Tuning a nanobody against a fungal chromo domain-containing protein

The target is a chromo domain-containing protein from the fungal family Herpotrichiellaceae, and the sequence used here may be just one domain of it. The binder is a 121-residue nanobody.

Target sequence: MKQKTMQQIIPSNFIDKHKLEDFLSTTNDPSSFKVTRKLDKYHIQYFIVNGKPPRELSWEDVAMLKR

Starting design: QGQLVESGGGLVQPGGSLRLSCADAGDFSIDNTHAWYRQAPGKERELVARIFKDILFGYADFVKGRFTISRDNAKSTLYLQMNSLKPEDTAMYYCARANGPGIGDSAFKYWGQGTRVTVSA

Predicted complex (target, then binder):
């Protein structure tokens, strides 16, 4: 079962979308997140899949993803 | 313990707007996480929005772009701009703080007393 839980919003400046998606895939099931770019932000929608909550990005993750 | 004080709640019609404020006299640092939670009667308290470093934002799915969390570091004040209010937004709204970059509910150790928001049909 797939249930929407929350969104994170982060700046898109200096963060490649594919790199972001690849990182999220290393820490989450691919079905537990969806990345959309709106203006200068990425919007990350998270889902609980089979009762397992997703691992959201930490500040350290965002800093590491920046070029 | 009484260092977080919410204000700005009230009665509004559906579709209306309110801006909630939270003065944090304790440790209002960009290095801490601030959040808004809400609790309707008979329901569990739930995250509405949180902010860390003014660049890492989290919003509950039910917000759907209607609410915006922000903060004014010079005034040690957290805000929640609430637009397009619906009757299901009726709840007590709480300001909360976690030391450091907390993102789970259990990280929030400091809570205000809440401000009531009523959206009447």
């Amino acid at each position: 079962m797939k249930q929407k839980t929350m969104q994170q919003i982060i700046p898109s400046n200096f963060i490649d979308k594919h790199k972001l998606e690849d990182f999220l895939s290393t820490t989450n099931d691919p079905s537990s997140f969806k990345v959309t770019r709106k203006l200068d932000k990425y919007h990350i929608q998270y889902f609980i899949v089979n009762g397992k909550p997703p691992r959201e990005l930490s500040w350290e993750d965002v800093a590491m993803l920046k070029r | 313990q009484g260092q977080l004080v919410e204000s700005g709640g009230g009665l509004v019609q559906p579709g209306g707007s309110l801006r909630l404020s939270c003065a944090d006299a304790g440790d209002f640092s960009i290095d801490n996480t601030h959040a808004w939670y809400r609790q309707a009667p008979g329901k569990e308290r739930e995250l509405v929005a949180r902010i860390f470093k003014d660049i890492l934002f989290g919003y509950a799915d039910f917000v759907k772009g209607r609410f915006t969390i922000s903060r004014d570091n010079a005034k040690s004040t957290l805000y929640l701009q609430m637009n397009s209010l619906k009757p299901e937004d009726t709840a007590m709204y709480y300001c909360a703080r976690a030391n450091g970059p907390g993102i789970g509910d259990s990280a929030f150790k400091y809570w205000g007393q809440g401000t009531r928001v009523t959206v009447s049909a």

Residues are numbered sequentially along each chain, not by an antibody scheme. The site combines a target strand running from K4 to P11 with a loop around E56 and a helix bearing W59. At the start, the nanobody's F57 and Y59 in CDR2 and D61 in the framework make backbone hydrogen bonds along that strand, while several CDR2 side chains gather around target W59. None of these binders has been made or tested, so every structure and outcome is a prediction.

Step 1. L56N replaces a CDR2 leucine that rests against target W59. This binder is predicted to bind more weakly than the starting design, so the leucine stays. The variant cannot be placed reliably on the target, but a small polar amide is plausibly a poorer neighbour for tryptophan than leucine is.

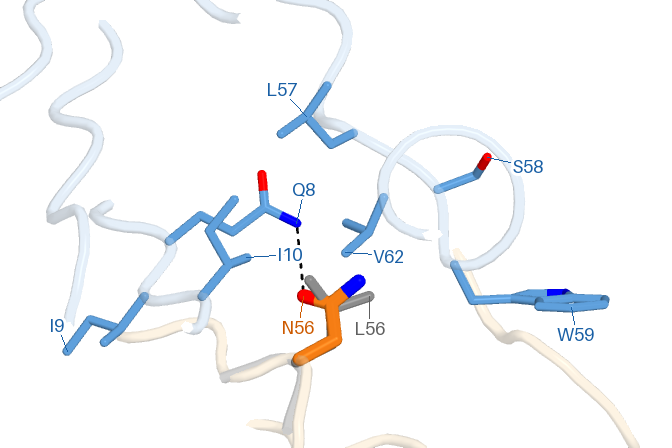
L56N near target Q8, I10 and W59, with the old side chain gray, the new one orange and target residues blue. Only one of the repeated predictions is pictured each time, with dashes for its possible hydrogen bonds; some don't hold up in repeat predictions, and the text doesn't count them.

Step 2. R50T/Y59M changes two CDR2 residues: R50 lies against target M6 and forms a salt bridge with target E56, while Y59 pairs with the backbone of target Q7 and covers target I9. Predicted affinity turns out lower, and both mutations are dropped. No dependable binding mode emerges. Losing the salt bridge or the aromatic ring could each hurt, and their effects cannot be separated.

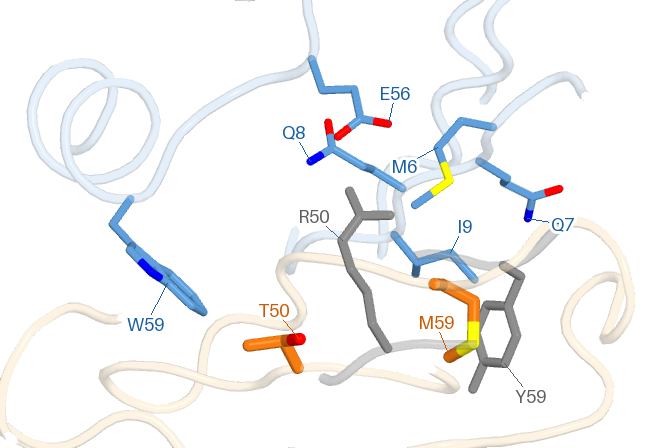
R50T/Y59M with target M6, Q7, I9 and E56.

Step 3. R50Y exchanges the same arginine, with its contacts to target M6 and E56, for tyrosine. The swap is expected to give a stronger binder, which becomes the best design so far. Y50 keeps the M6 contact and hydrogen-bonds to target Q8; binder L47 also reaches M6, and binder P101 meets target W59. An aromatic ring beside methionine, with a hydroxyl for a polar partner, apparently outweighs the salt bridge.

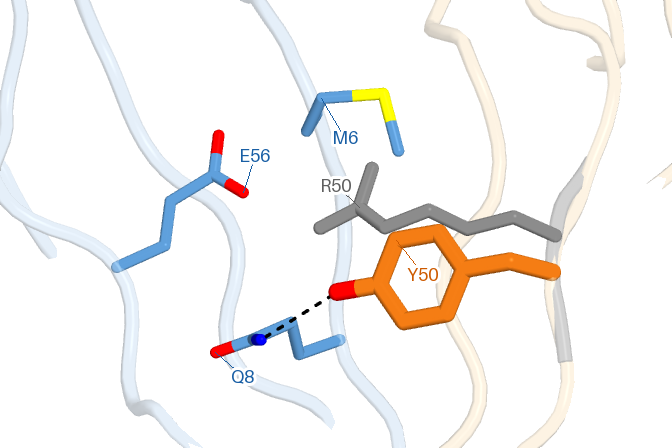
R50Y with target M6, Q8 and E56.

Step 4. L56E puts an acid in place of the binder leucine, which now leans on target Q8. This variant is computed to bind far more weakly than the best design so far and is set aside. Its position on the target is uncertain. As with asparagine, a polar group probably suits this spot poorly, and stripping water from a charge would add to the cost.

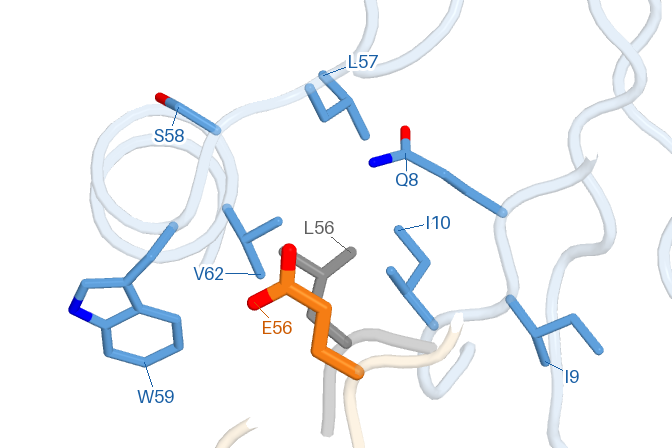
L56E laid onto the earlier design's pose, near target Q8, I10 and W59.

Step 5. Y59E removes the binder ring that covers target I9, at a position paired with the backbone of target Q7. Modelled affinity comes out lower, and the tyrosine is retained. The glutamate keeps the backbone bond and adds another hydrogen bond to Q7, but leaves I9, which binder F57 now touches. An extra polar bond seems a poor trade for the ring's hydrophobic packing.

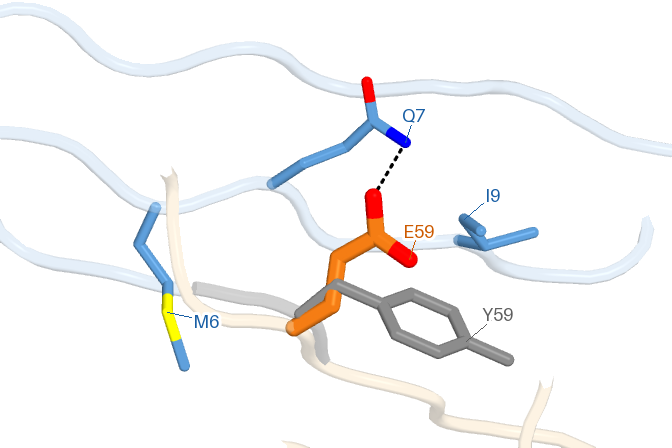
Y59E with target M6, Q7 and I9.

Step 6. I103Q alters a CDR3 isoleucine that has no consistent contact with the target. The swap leaves an about equally good predicted binder, so the design keeps I103. The glutamine hydrogen-bonds to the backbone of target L57, and binder Y50 gains a bond to target E56. These bonds may only repay the cost of taking polar groups out of water.

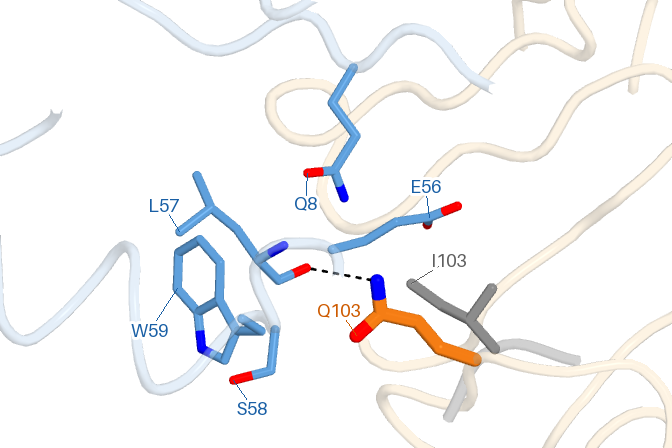
I103Q with target E56, L57 and S58.

Step 7. D31G/Y50R changes a CDR1 aspartate with no lasting target contact and replaces the tyrosine that engages target M6 and Q8. This binder is predicted to bind more weakly, and neither mutation is kept. R50 recovers its salt bridge to target E56 without the tyrosine's contacts, while G31 remains uninvolved. Given step 3, losing tyrosine is the likelier cause, although glycine could also affect its loop.

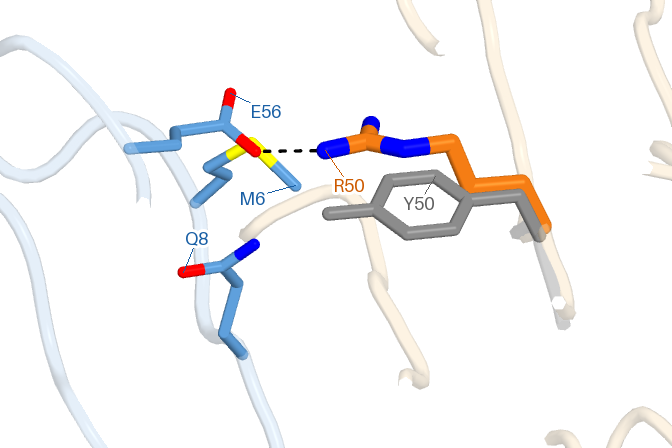
Y50R with target M6, Q8 and E56.

Step 8. P101V replaces the CDR3 proline lying against target W59. Computed affinity turns out lower, so the proline stays. Valine touches the same tryptophan, and the contacts do not explain the difference. Its branched side chain may favor a less suitable loop shape.

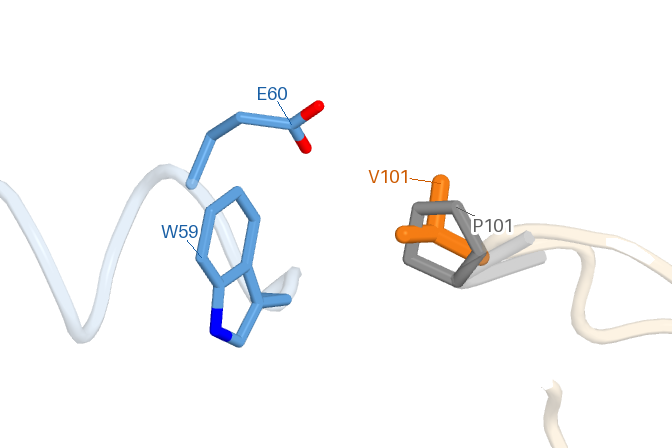
P101V with target W59 and E60.

Step 9. Y50R/I103Y takes tyrosine away from target M6 and Q8 and introduces one at the unengaged CDR3 isoleucine. The pair is expected to leave a weaker binder and is not carried forward. R50 again bridges to target E56, while Y103 touches target S58 and hydrogen-bonds to target E60 and the W59 backbone. These additions may fail to offset the loss of Y50, though the effect of Y103 alone is unknown.

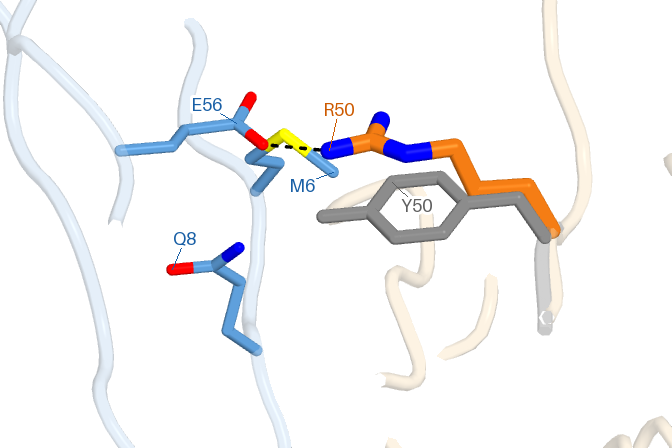
Y50R beside target M6, Q8 and E56.

Step 10. Y50H/Y59S replaces two binder tyrosines, the first contacting target M6 and Q8, the second target Q7 and I9. The variant is modelled as binding more weakly and is dropped. H50 hydrogen-bonds to target E56 and S59 keeps the backbone bond to Q7, but neither retains its predecessor's packing. Reduced hydrophobic contact along the strand is a reasonable explanation, with the share of each mutation unresolved.

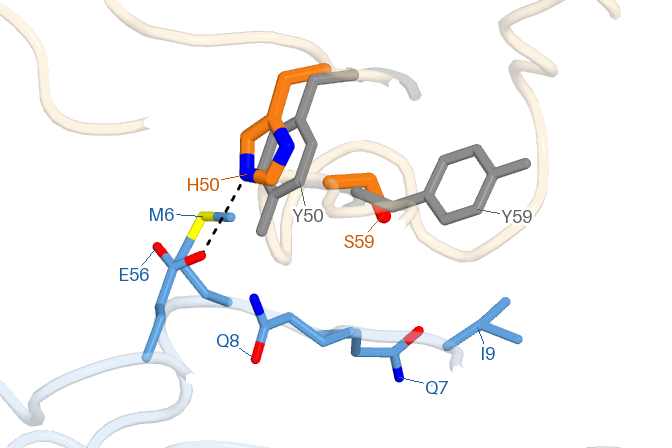
Y50H/Y59S with target M6, Q7, Q8, I9 and E56.

Step 11. L56F enlarges the binder leucine beside target Q8. Predicted affinity is essentially unchanged, and leucine remains. Phenylalanine reaches target Q8, I10, S58 and W59, and binder F57 picks up target I9. Taken with the asparagine and glutamate results, this suggests that the position needs hydrophobic character but gains little from extra size.

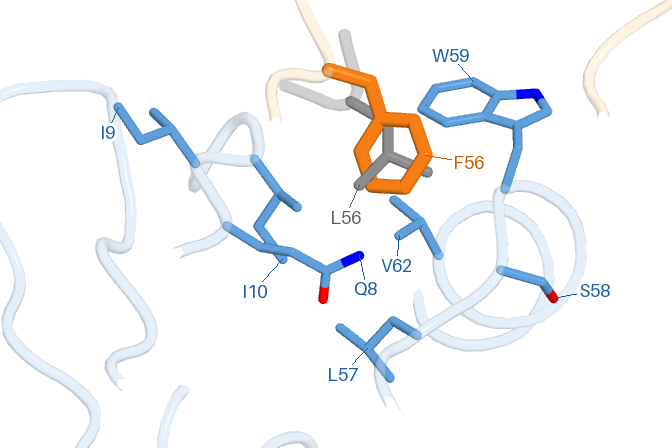
L56F with target Q8, I10, S58 and W59.

Step 12. Y50E substitutes an acid for the tyrosine that meets target M6 and Q8. The swap leaves a far weaker predicted binder, so Y50 stays. There is no trustworthy bound structure to inspect. The mutation probably both sacrifices ring packing and brings a negative charge close to target E56.

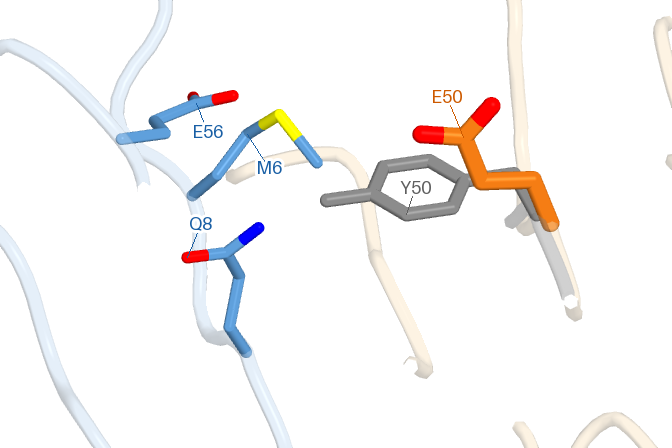
Y50E with target M6, Q8 and E56.

Step 13. K53W replaces a CDR2 lysine that lies along target W59. This binder is expected to bind more weakly and is not kept. The new tryptophan finds no stable partner, and binder L47 loses target M6, although binder F57 gains target I9. Lysine's flexible hydrocarbon stem may fit where a rigid indole cannot.

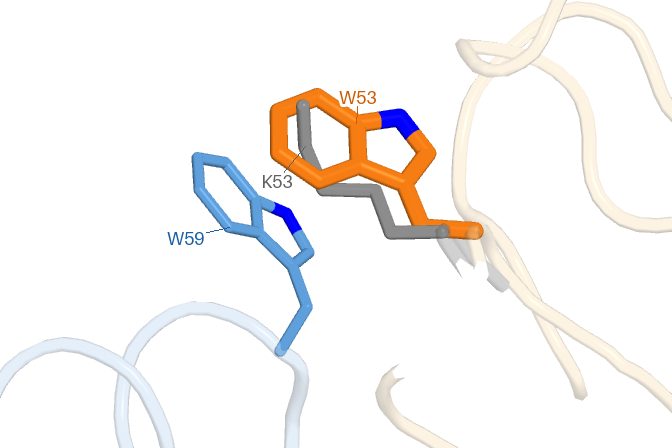
K53W with target W59.

Step 14. I55Y changes a CDR2 isoleucine touching target P11 and W59. Computed affinity comes out lower, and isoleucine is retained. Tyrosine keeps P11 but trades W59 for target V62, while binder F57 gains target I9. The compact aliphatic side chain seems to fit better next to the tryptophan.

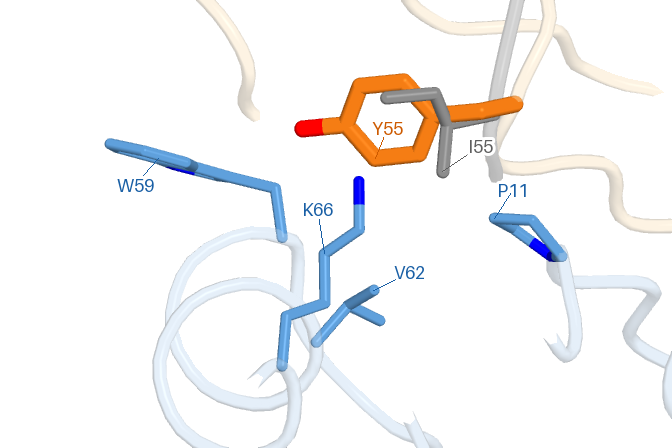
I55Y with target P11, W59 and V62.

Step 15. F57W enlarges a CDR2 residue whose only consistent contact is a backbone hydrogen bond to target I9. The swap is predicted to give a stronger binder, now the best design so far. W57 preserves that bond and spreads over target I9, I10, P11 and K41, while binder I55 loses P11. The broad indole likely adds hydrophobic burial at a position already held by strand pairing.

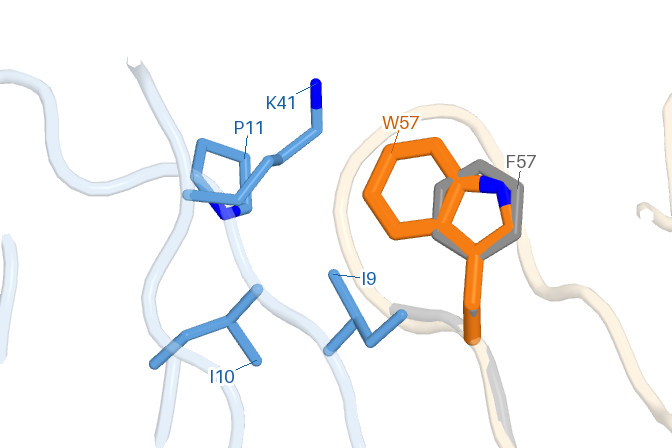
F57W with target I9, I10, P11 and K41.

Step 16. P101G/I103Q changes both the CDR3 proline against target W59 and the isoleucine with no regular partner. This binder is modelled as binding more strongly, and both mutations are carried forward. G101 only grazes W59, Q103 hydrogen-bonds to target E56 and the L57 backbone, and binder Y50 also bonds to E56. Since I103Q alone was neutral, glycine may free the loop to position the glutamine better. That remains an inference, because P101G is never tried alone and W57 has arrived since step 6.

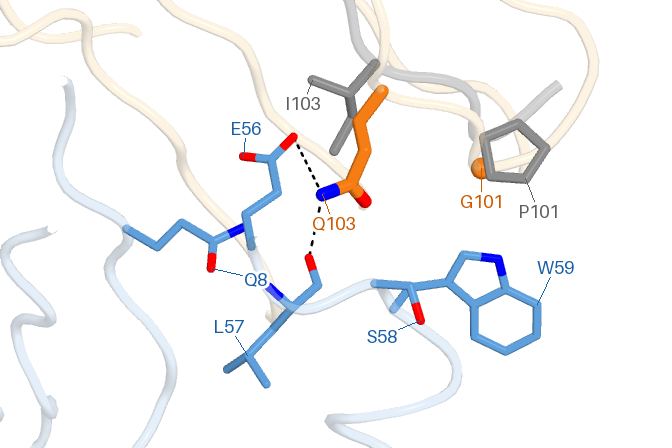
P101G/I103Q with target E56, L57 and W59.

Step 17. Q103F replaces the binder glutamine bonded to target E56 and the L57 backbone. Predicted affinity turns out lower, so glutamine stays. Phenylalanine rests on target S58, and binder L47 regains target M6, but both of the glutamine's hydrogen bonds are gone. With the loop as it now stands, polar pairing appears more valuable here than aromatic bulk.

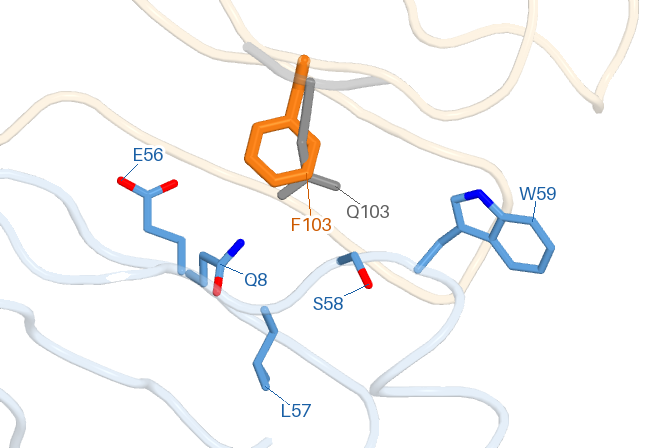
Q103F with target E56, L57 and S58.

The best design overall comes from step 16 and carries R50Y/F57W/P101G/I103Q. It is predicted to bind far better than the start, and its interface is modelled with confidence.

Final design: QGQLVESGGGLVQPGGSLRLSCADAGDFSIDNTHAWYRQAPGKERELVAYIFKDILWGYADFVKGRFTISRDNAKSTLYLQMNSLKPEDTAMYYCARANGGGQGDSAFKYWGQGTRVTVSA

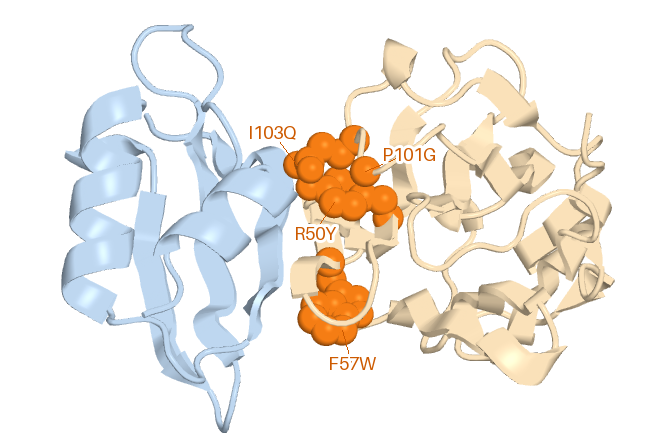
The final complex, with the target pale blue, the binder pale orange and the side chains that differ from the start as orange spheres.

The predictions favor a binder that pairs with the target's strand and covers it with aromatic side chains. Binder W57, Y59 and D61 make backbone hydrogen bonds to target I9, Q7 and T5, respectively, with D61 also resting against target K4. Tryptophan at 57 covers target I9, P11 and K41, and tyrosine at 59 adds packing on I9. Binder position 50 does best with tyrosine, which combines packing on target M6 with hydrogen bonds to target Q8 and E56.

Beside the strand, the predictions favor hydrophobic residues against target W59: binder F52, and leucine or phenylalanine at 56. In CDR3 they favor glycine at 101 together with glutamine at 103, which bonds to target E56 and the L57 backbone. They argue most strongly against glutamate at binder positions 50 and 56, and also against asparagine at 56, giving up the ring at 59, tryptophan at 53, tyrosine at 55, valine at 101 and phenylalanine at 103. Additional contacts alone do not reliably raise predicted affinity.